Researcher: What surface of the target does this antibody Fv cover?

Modeller: It covers an arginine-rich patch of strands and neighbouring loops, with a tryptophan among them, on a phage head closure protein from Hyphomicrobiales. All structures and binding effects discussed here are computed, not measured.

Researcher: The target sequence is: MSRLVREGELRARALLETPVDSVDDAGSLVRVWRPVASVWAKIAPRRGAEVFVAGEQESVLTSEVVVRWRSDVASPMRFRVGARALLIRAAFDPDGQRRFLVCICEEFAA

The starting Fv is: VH: QVQLQQSGDDLVKPGASVKLSCKASGYTFTNHDMDWIKQRPGQGLEWIGRIYPKIGDIYYNEIFKGKATLTVDISSSTAYIQLSSLSSEDSAVYFCAREHSETGKLDYWGQGTSVTVSS VL: DIQMTQSPASLSASVGETVTITCRTSGDVFGYLAWYQQKQGKSPQLLVYNANKLADGVPSRFSGSGSVTQYTLKISSLQPEDFGNYYCQHYYKAPYTFGGGTKVEIK

This is the structural model for those sequences.
Amino acid sequence: MSRLVREGELRARALLETPVDSVDDAGSLVRVWRPVASVWAKIAPRRGAEVFVAGEQESVLTSEVVVRWRSDVASPMRFRVGARALLIRAAFDPDGQRRFLVCICEEFAA
Amino acid sequence: QVQLQQSGDDLVKPGASVKLSCKASGYTFTNHDMDWIKQRPGQGLEWIGRIYPKIGDIYYNEIFKGKATLTVDISSSTAYIQLSSLSSEDSAVYFCAREHSETGKLDYWGQGTSVTVSS
Amino acid sequence: DIQMTQSPASLSASVGETVTITCRTSGDVFGYLAWYQQKQGKSPQLLVYNANKLADGVPSRFSGSGSVTQYTLKISSLQPEDFGNYYCQHYYKAPYTFGGGTKVEIK
Repeated sequence: MSRLVREGELRARALLETPVDSVDDAGSLVRVWRPVASVWAKIAPRRGAEVFVAGEQESVLTSEVVVRWRSDVASPMRFRVGARALLIRAAFDPDGQRRFLVCICEEFAA
Repeated sequence: QVQLQQSGDDLVKPGASVKLSCKASGYTFTNHDMDWIKQRPGQGLEWIGRIYPKIGDIYYNEIFKGKATLTVDISSSTAYIQLSSLSSEDSAVYFCAREHSETGKLDYWGQGTSVTVSS
Repeated sequence: DIQMTQSPASLSASVGETVTITCRTSGDVFGYLAWYQQKQGKSPQLLVYNANKLADGVPSRFSGSGSVTQYTLKISSLQPEDFGNYYCQHYYKAPYTFGGGTKVEIK
């Protein structure tokens, strides 16, 4: 993990979304995603692992997403970057100076 | 009232450099990227680059690297573009434009500064 | 780099007509697309952002639509003040390129 985010590397537009959960007419939990803001982001290369869930092989992809610091980014929010949905698992300020926020994200292969 | 007031037009000689200014008012200067856009006479718009004043983060269009240098002065809420090694291709109107922090749209534009490179 | 192809390059229309301008992108811009109007000797002004959202103070006769790689600006019931140049721009990922422009002239 890099200890320093380089300037000029936040090059792609990402949409920050928060989940809004409700119960439909049938009593089922429904999650929709509400846009919060679009932000400039650096998306690190994906890293994958194969795991077994209930006896089935599944792929889990992780990525670091770096954005400018903001106070309202937390799990279980997500980034939409192009066609990708990146679920935020953790967010931290790498140097404590409130300049950047490093977000550890997961996505699942279809 | 958001306003971007650009410096006056310049007539310059080939090979010289020029530094253009864009003074911002009516908003928190450090919370918005500032973009620079070039328009040659009778031509369309070219994106030059953007700068984020709070941390000094800069991105250039590759075709303007080595030509343009973006800077800011936070204390005066002013953005600058310096153009080096001027040639006739640099004769253009140069605009500054503010990015909206949560959408990326260019919602406010300066009036433009005309640079003419005499031969 | 995502290239922007705007058409037509020019058009002539009468007051009261409806015109459509098209912007085609060389790659998906995911709706991060804006339209600007520029009158002779003036700076550009934002009309539409995020493909279909009208900027503050822009008359409702302007509308944007499209997705993926093809986007349109529609001007319904053209007014005398609508003549000028129109540019699309994407802001999905750098560089944030503009279309070549469309000149809308009075017939």

How do they meet?

Modeller: H: and L: mark the binder's heavy and light chains, each numbered sequentially, and target residues have no prefix. H:Asp33 and H:Asp57 form salt bridges with Arg68, while H:Tyr52 rests against it. H:Arg50, H:Glu99 and L:Tyr96 surround Trp40, and the backbone of CDR-L3 hydrogen-bonds to that of Arg11 and Arg13.

Researcher: What does L:F30S+L:Y92L, in CDR-L1 and CDR-L3, do?

Modeller: Predicted binding is much weaker than for the starting design. L:Phe30 lies against Gly82 and Ala83, whereas serine only grazes Gly82. L:Leu92 keeps the backbone bond to Arg13 but loses tyrosine's contact with Gly82. Uncovering that loop may be the cost, and neither substitution is kept.

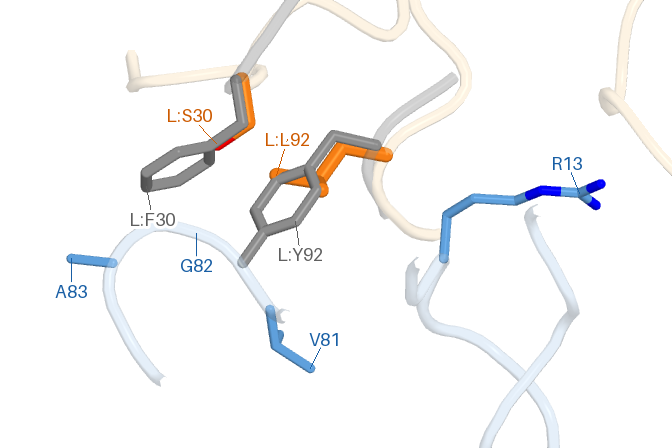
L:F30S+L:Y92L, with old side chains in gray, new ones in orange, and target residues Arg13, Val81, Gly82 and Ala83 in blue. The close-ups each come from a single predicted structure, whose polar contacts are dashed; only those that persist from model to model count as bonds in the text.

Researcher: And H:K105P+L:Y32F, in CDR-H3 and CDR-L1?

Modeller: This mutant is predicted to stabilize the complex and becomes the working design. The local contacts don't explain why: L:Phe32 meets Arg13 and Ser38 as tyrosine does, and neither residue at H:105 steadily touches the target. Elsewhere, H:Ile58 gains contact with Val5 and a backbone bond to Arg6, and H:Tyr59 reaches Glu9, although some hydrogen bonds disappear, including that between L:Ala94 and Arg11.

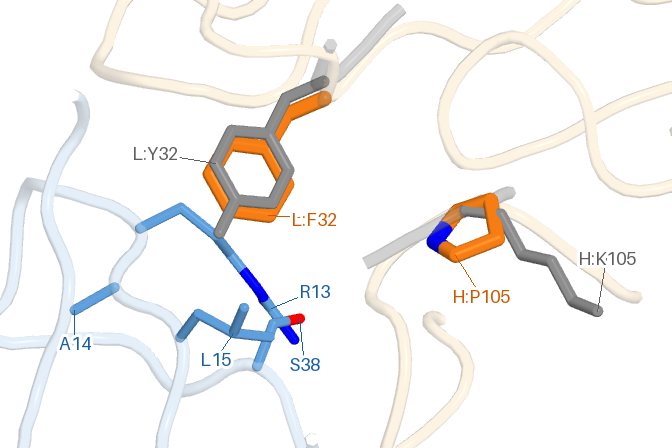
H:K105P+L:Y32F, shown with target residues Arg13, Leu15 and Ser38.

Researcher: How does H:Y52R+L:F32D compare with that working design?

Modeller: Predicted binding is far weaker, with no reliable pose. The mutant removes the rings lying against Arg68 and Arg13. H:Arg52, in CDR-H2, might also repel Arg68, but the two substitutions' effects can't be separated.

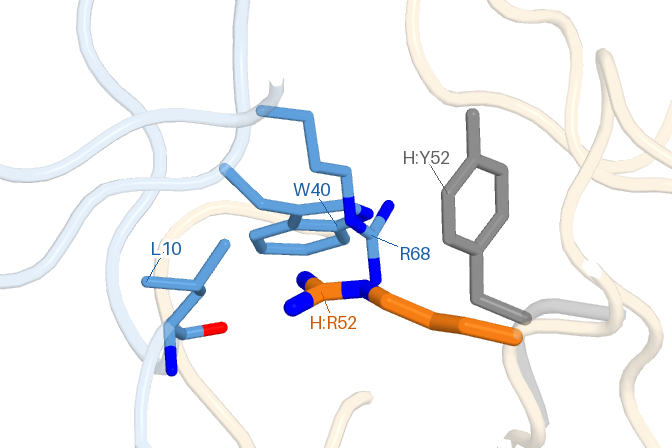
H:Y52R overlaid on the earlier pose, with target residues Leu10, Trp40 and Arg68.

Researcher: What about H:R50G+L:Y91W, in CDR-H2 and CDR-L3?

Modeller: It is predicted to destabilize the complex. H:Arg50 hydrogen-bonds to the Leu10 backbone and leans on Trp40, while glycine does neither. L:Trp91 merely brushes Arg13. The binder shifts, gaining contacts through H:Glu102 but losing the bridge from H:Asp57 to Arg68. The contacts of H:Arg50 seem to outweigh its closeness to the like-charged Arg68.

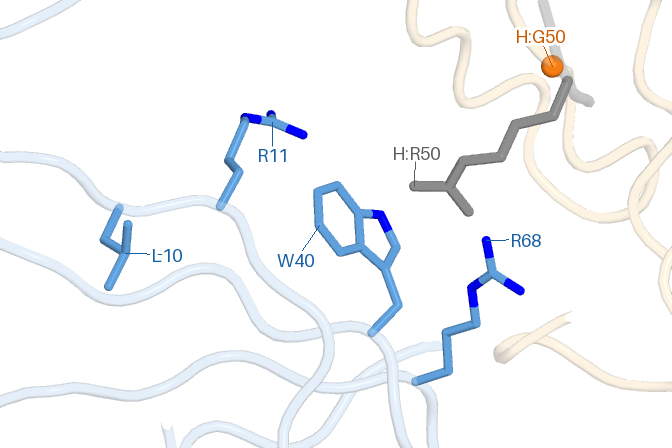
H:R50G, with target residues Leu10, Trp40 and Arg68.

Researcher: What happens with H:D57Y+L:K93R, in the same two loops?

Modeller: Predicted binding is much weaker, and the binder's placement is uncertain. Tyrosine lacks the charge that pairs H:Asp57 with Arg68. That is the likelier cause, since L:Lys93 only skims Arg11 and Ala12, and arginine preserves its charge.

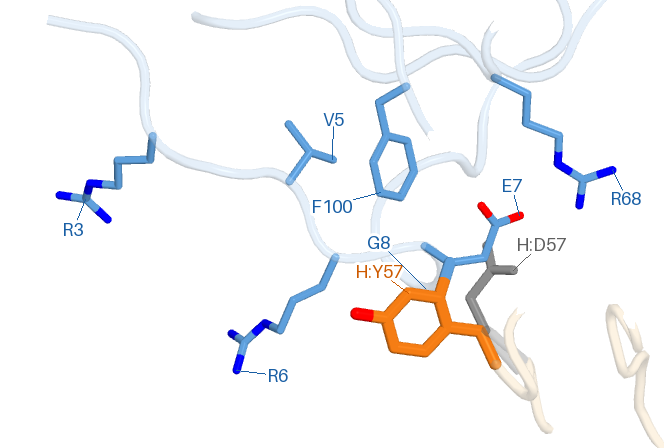
H:D57Y, with target residues including Gly8, Arg68 and Phe100.

Researcher: And H:E99Q+H:G104Y, both in CDR-H3?

Modeller: The pair is predicted to destabilize the complex greatly, leaving no dependable pose. H:Glu99 hydrogen-bonds to Trp40, and neutral glutamine may be a poorer partner on this basic surface. H:Gly104 sits just within reach of Arg13 and Ser38, where a tyrosine might not fit.

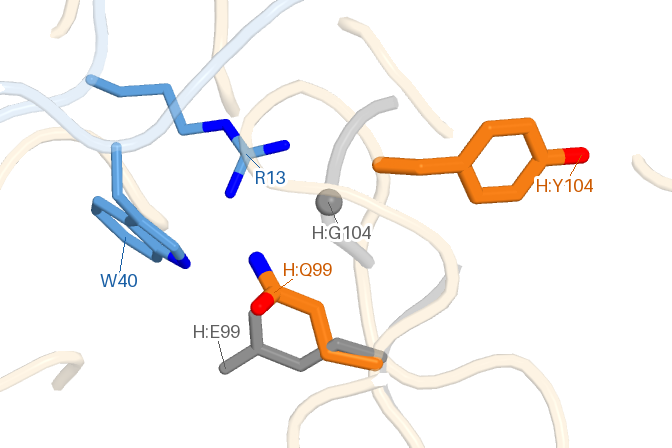
H:E99Q+H:G104Y placed on the earlier pose, with target residues Arg13 and Trp40.

Researcher: Within CDR-L1, what does L:F30W+L:F32G give?

Modeller: Far weaker predicted binding, without a trustworthy pose. Tryptophan adds bulk where L:Phe30 meets Gly82, and glycine removes the ring against Arg13 and Ser38. A bigger ring at one site apparently can't make up for a missing ring at the other.

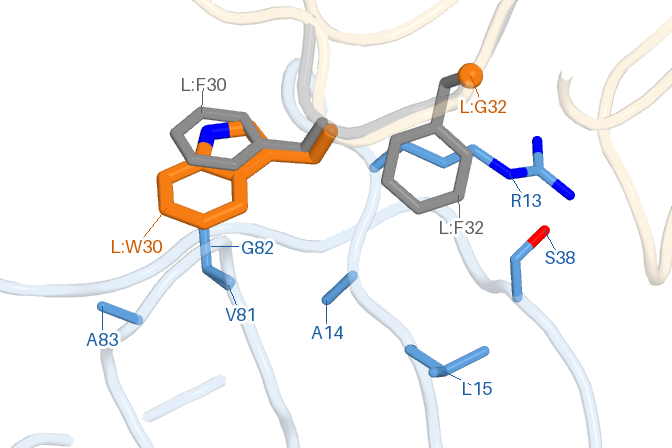
L:F30W+L:F32G overlaid on the earlier pose, with target residues Arg13, Ser38 and Gly82.

Researcher: How does H:D33L+H:D57E, in CDR-H1 and CDR-H2, fare?

Modeller: Predicted binding is much weaker, and the pose is unresolved. Both aspartates pair with Arg68 in the working design. Leucine can't form a salt bridge, and glutamate, though still acidic, may carry its charge too far out.

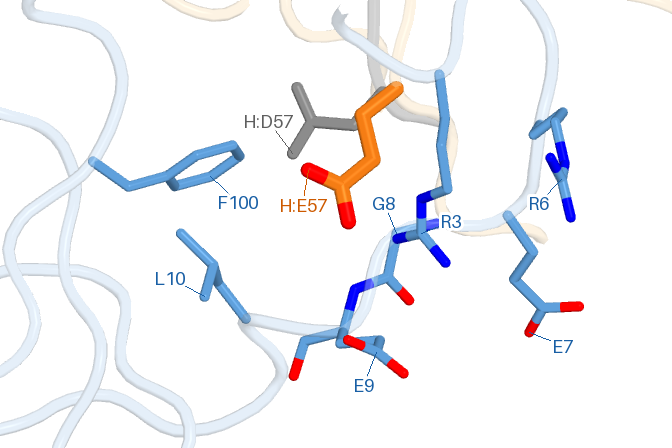
H:D57E set on the earlier pose, with target residues Glu7, Gly8 and Leu10.

Researcher: What of H:I58A+L:Y92F?

Modeller: It is predicted to destabilize the complex severely, with no clear binding pose. H:Ile58 rests on Val5 while its backbone bonds to Arg6 and Gly8. Alanine offers less surface and favors extended backbones less, which could loosen this pairing. L:Tyr92 bonds to Arg13 through its backbone, so its contacts suggest no obvious cost to losing the hydroxyl.

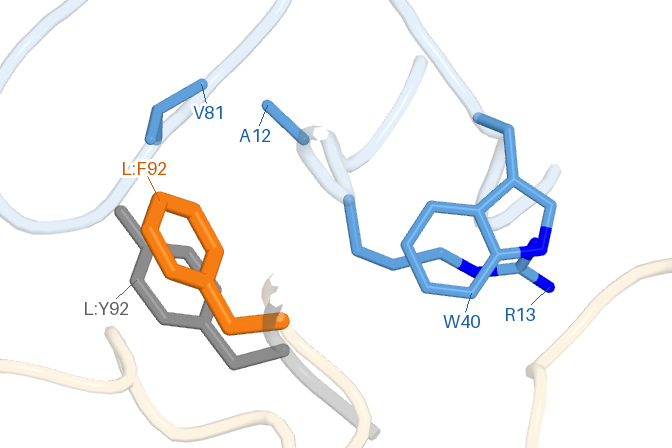
L:Y92F, with target residues Ala12, Arg13, Trp40 and Val81.

Researcher: And L:Y92E+L:A94D, both in CDR-L3?

Modeller: Predicted binding is stronger, and both substitutions join the working design. Where L:Ala94 hardly reaches Arg11, aspartate lies against it, forms a salt bridge and restores the backbone bond. L:Glu92 retains the backbone bond to Arg13 and L:Tyr91 gains one, though L:Phe32 loses Ser38. Charge pairing with Arg11 is a plausible explanation, but neither substitution is tested alone.

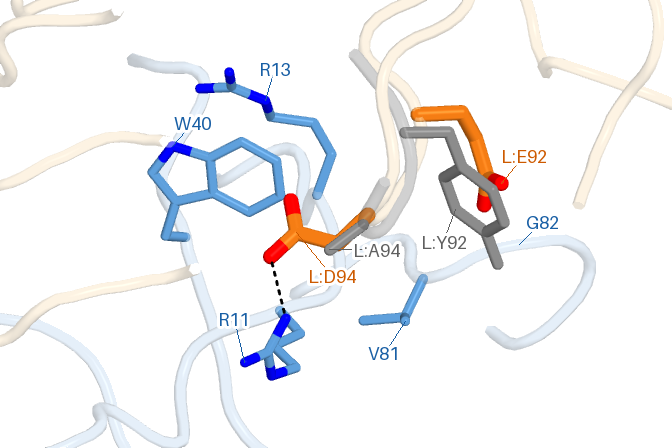
L:Y92E+L:A94D, with target residues Arg11, Arg13 and Trp40.

Researcher: From there, what does H:Y59T+L:F32S do?

Modeller: It makes predicted binding far weaker and leaves the pose in doubt. H:Tyr59, in CDR-H2, stretches along Gly8 through Arg11 and hydrogen-bonds to the Leu10 backbone, while L:Phe32 covers Arg13. Small polar side chains probably can't span either surface.

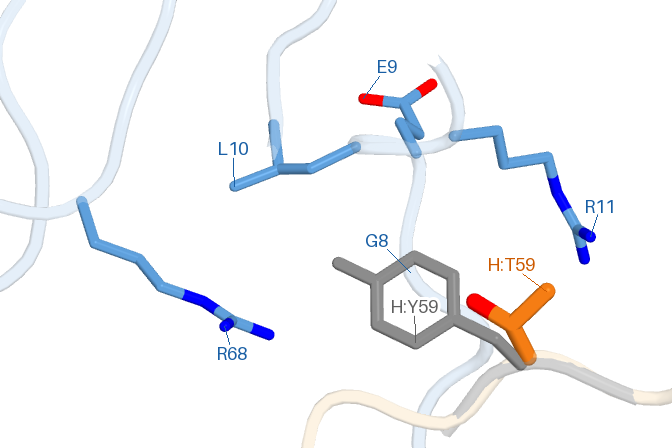
H:Y59T overlaid on the earlier pose, with target residues Gly8 through Arg11 and Arg68.

Researcher: What about L:F32E+L:Y91H?

Modeller: This is predicted to destabilize the complex greatly, and no credible pose emerges. Both original residues engage Arg13, L:Phe32 by packing and L:Tyr91 through its backbone. An acid might seem suited to that arginine, but the flat ring may matter more. Every mutant that removes the L:32 ring fares badly, although each carries another substitution.

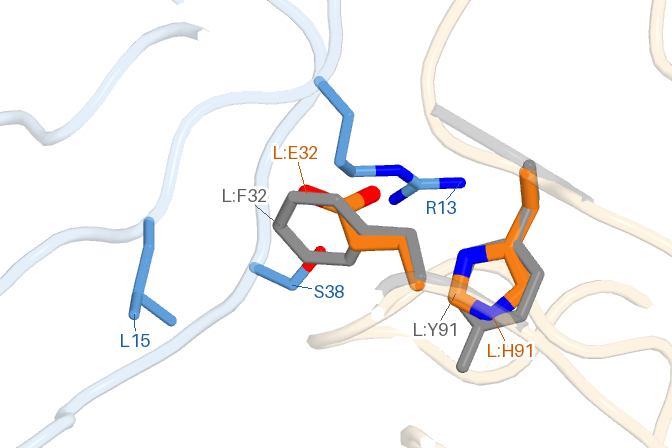
L:F32E+L:Y91H placed on the earlier pose, with target residues Arg13, Leu15 and Ser38.

Researcher: And the neighbouring substitutions H:I58P+H:Y59T?

Modeller: Predicted binding is much weaker. Proline, which has no backbone NH to donate, loses the bonds to Arg6 and Gly8 along with the Val5 contact. Threonine keeps only Arg11 from tyrosine's footprint. New contacts form around Glu7, but H:Asp57 no longer bridges to Arg68 and H:Glu99 loses its bond to Trp40, suggesting that the disruption spreads.

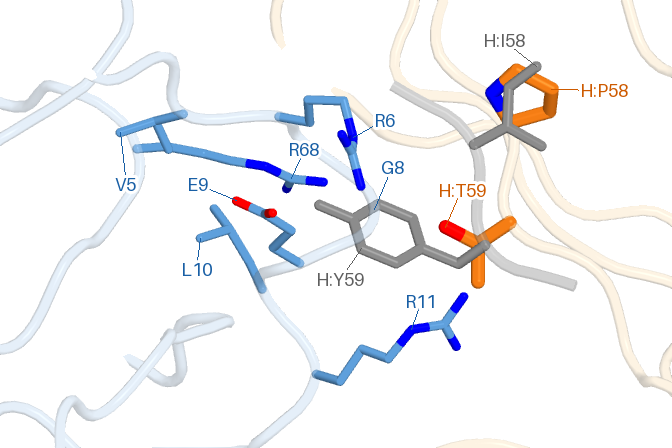
H:I58P+H:Y59T, with target residues including Val5, Arg6, Gly8 and Arg11.

Researcher: How does H:D57Q+H:T103N, in CDR-H2 and CDR-H3, turn out?

Modeller: The mutant has far weaker predicted binding. Glutamine trades the Arg68 salt bridge for glancing contacts, while H:Asn103, like threonine, touches the target only lightly. Bridges from H:Lys65 to Glu7 and from H:Glu99 to Arg13 also vanish. Together with the tyrosine and glutamate mutants, this suggests H:57 needs both the charge and the short reach of aspartate.

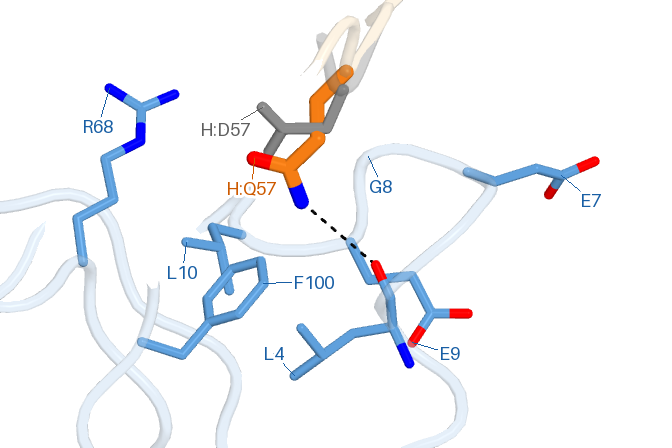
H:D57Q, with target residues including Glu7, Gly8 and Arg68.

Researcher: What is the effect of H:Y52G+L:K93P?

Modeller: It is predicted to destabilize the complex sharply, with no reliable placement. Glycine removes the ring against Arg68. L:Lys93 makes little contact itself, but proline could distort the backbone between L:Glu92 and L:Asp94, which both hydrogen-bond to the target strand.

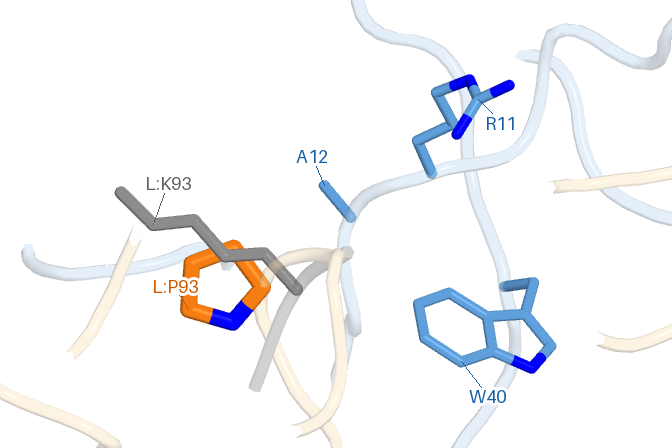
L:K93P set on the earlier pose, with target residues Arg11, Ala12 and Trp40.

Researcher: And L:K53N+L:Y96T, in CDR-L2 and CDR-L3?

Modeller: Predicted binding is stronger, so this becomes the working design. Threonine sits against Trp40 as tyrosine does, and neither residue at L:53 makes lasting contact, so the contacts leave the gain unexplained. Removing a positive charge might help against so basic a patch.

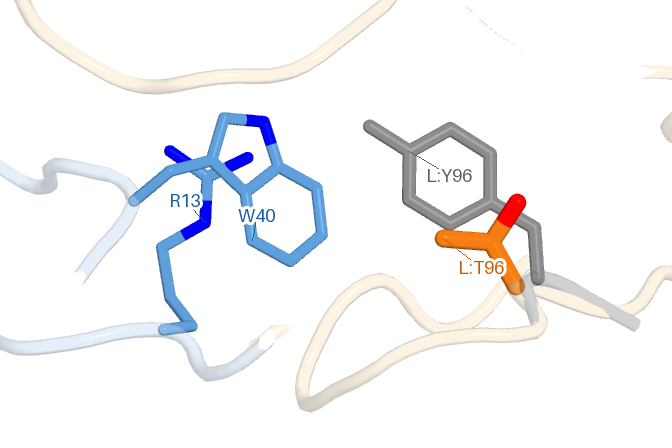
L:Y96T, with target residues Arg13 and Trp40.

Researcher: What does H:G56E+H:I58V do in CDR-H2?

Modeller: Predicted binding is essentially unchanged, and the working design stays as it is. H:Glu56 only grazes Val5 and Arg6. H:Val58 preserves the Val5 contact and the backbone bonds to Arg6 and Gly8. Unlike alanine and proline, valine shares isoleucine's beta branching, which may be what this position needs.

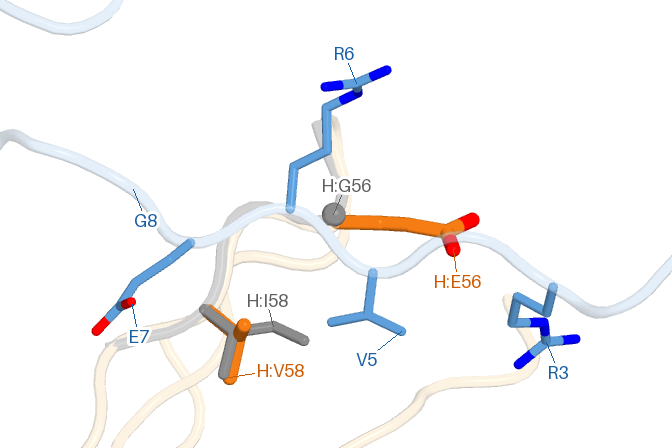
H:G56E+H:I58V, with target residues Val5, Arg6 and Gly8.

Researcher: Which design is best overall?

Modeller: The one carrying H:K105P+L:Y32F+L:K53N+L:Y92E+L:A94D+L:Y96T, whose predicted binding is much stronger than the starting design's and whose interface is modelled with confidence. Its sequence is: VH: QVQLQQSGDDLVKPGASVKLSCKASGYTFTNHDMDWIKQRPGQGLEWIGRIYPKIGDIYYNEIFKGKATLTVDISSSTAYIQLSSLSSEDSAVYFCAREHSETGPLDYWGQGTSVTVSS VL: DIQMTQSPASLSASVGETVTITCRTSGDVFGFLAWYQQKQGKSPQLLVYNANNLADGVPSRFSGSGSVTQYTLKISSLQPEDFGNYYCQHYEKDPTTFGGGTKVEIK

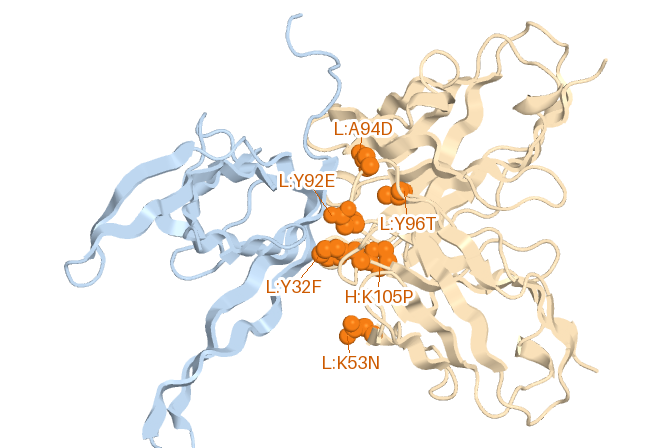
The final complex, with the target in pale blue, the binder in pale orange, and side chains that differ from the start as orange spheres.

Researcher: So what does this target want from a binder?

Modeller: The predictions favor well-placed acids facing its arginines: H:Asp33 and H:Asp57 at Arg68, L:Asp94 at Arg11, H:Glu99 at Arg13 and H:Glu102 at Arg70. They also favor aromatic rings at H:52 against Arg68, H:59 along Gly8 through Arg11, L:32 against Arg13 and L:30 over Gly82 and Ala83.

Backbone pairing appears to carry the interface too, through a beta-branched residue at H:58, through L:92 and L:94, and between CDR-H3 and Ser38. Around Trp40, the predictions favor keeping H:Arg50 and H:Glu99, while threonine suffices at L:96.

Because the substitutions come in pairs, each single-position preference is an inference. With that caution, the predictions argue against neutralizing the acids at Arg68, exchanging those four rings for small or charged side chains, and putting proline into stretches that pair with the target's backbone.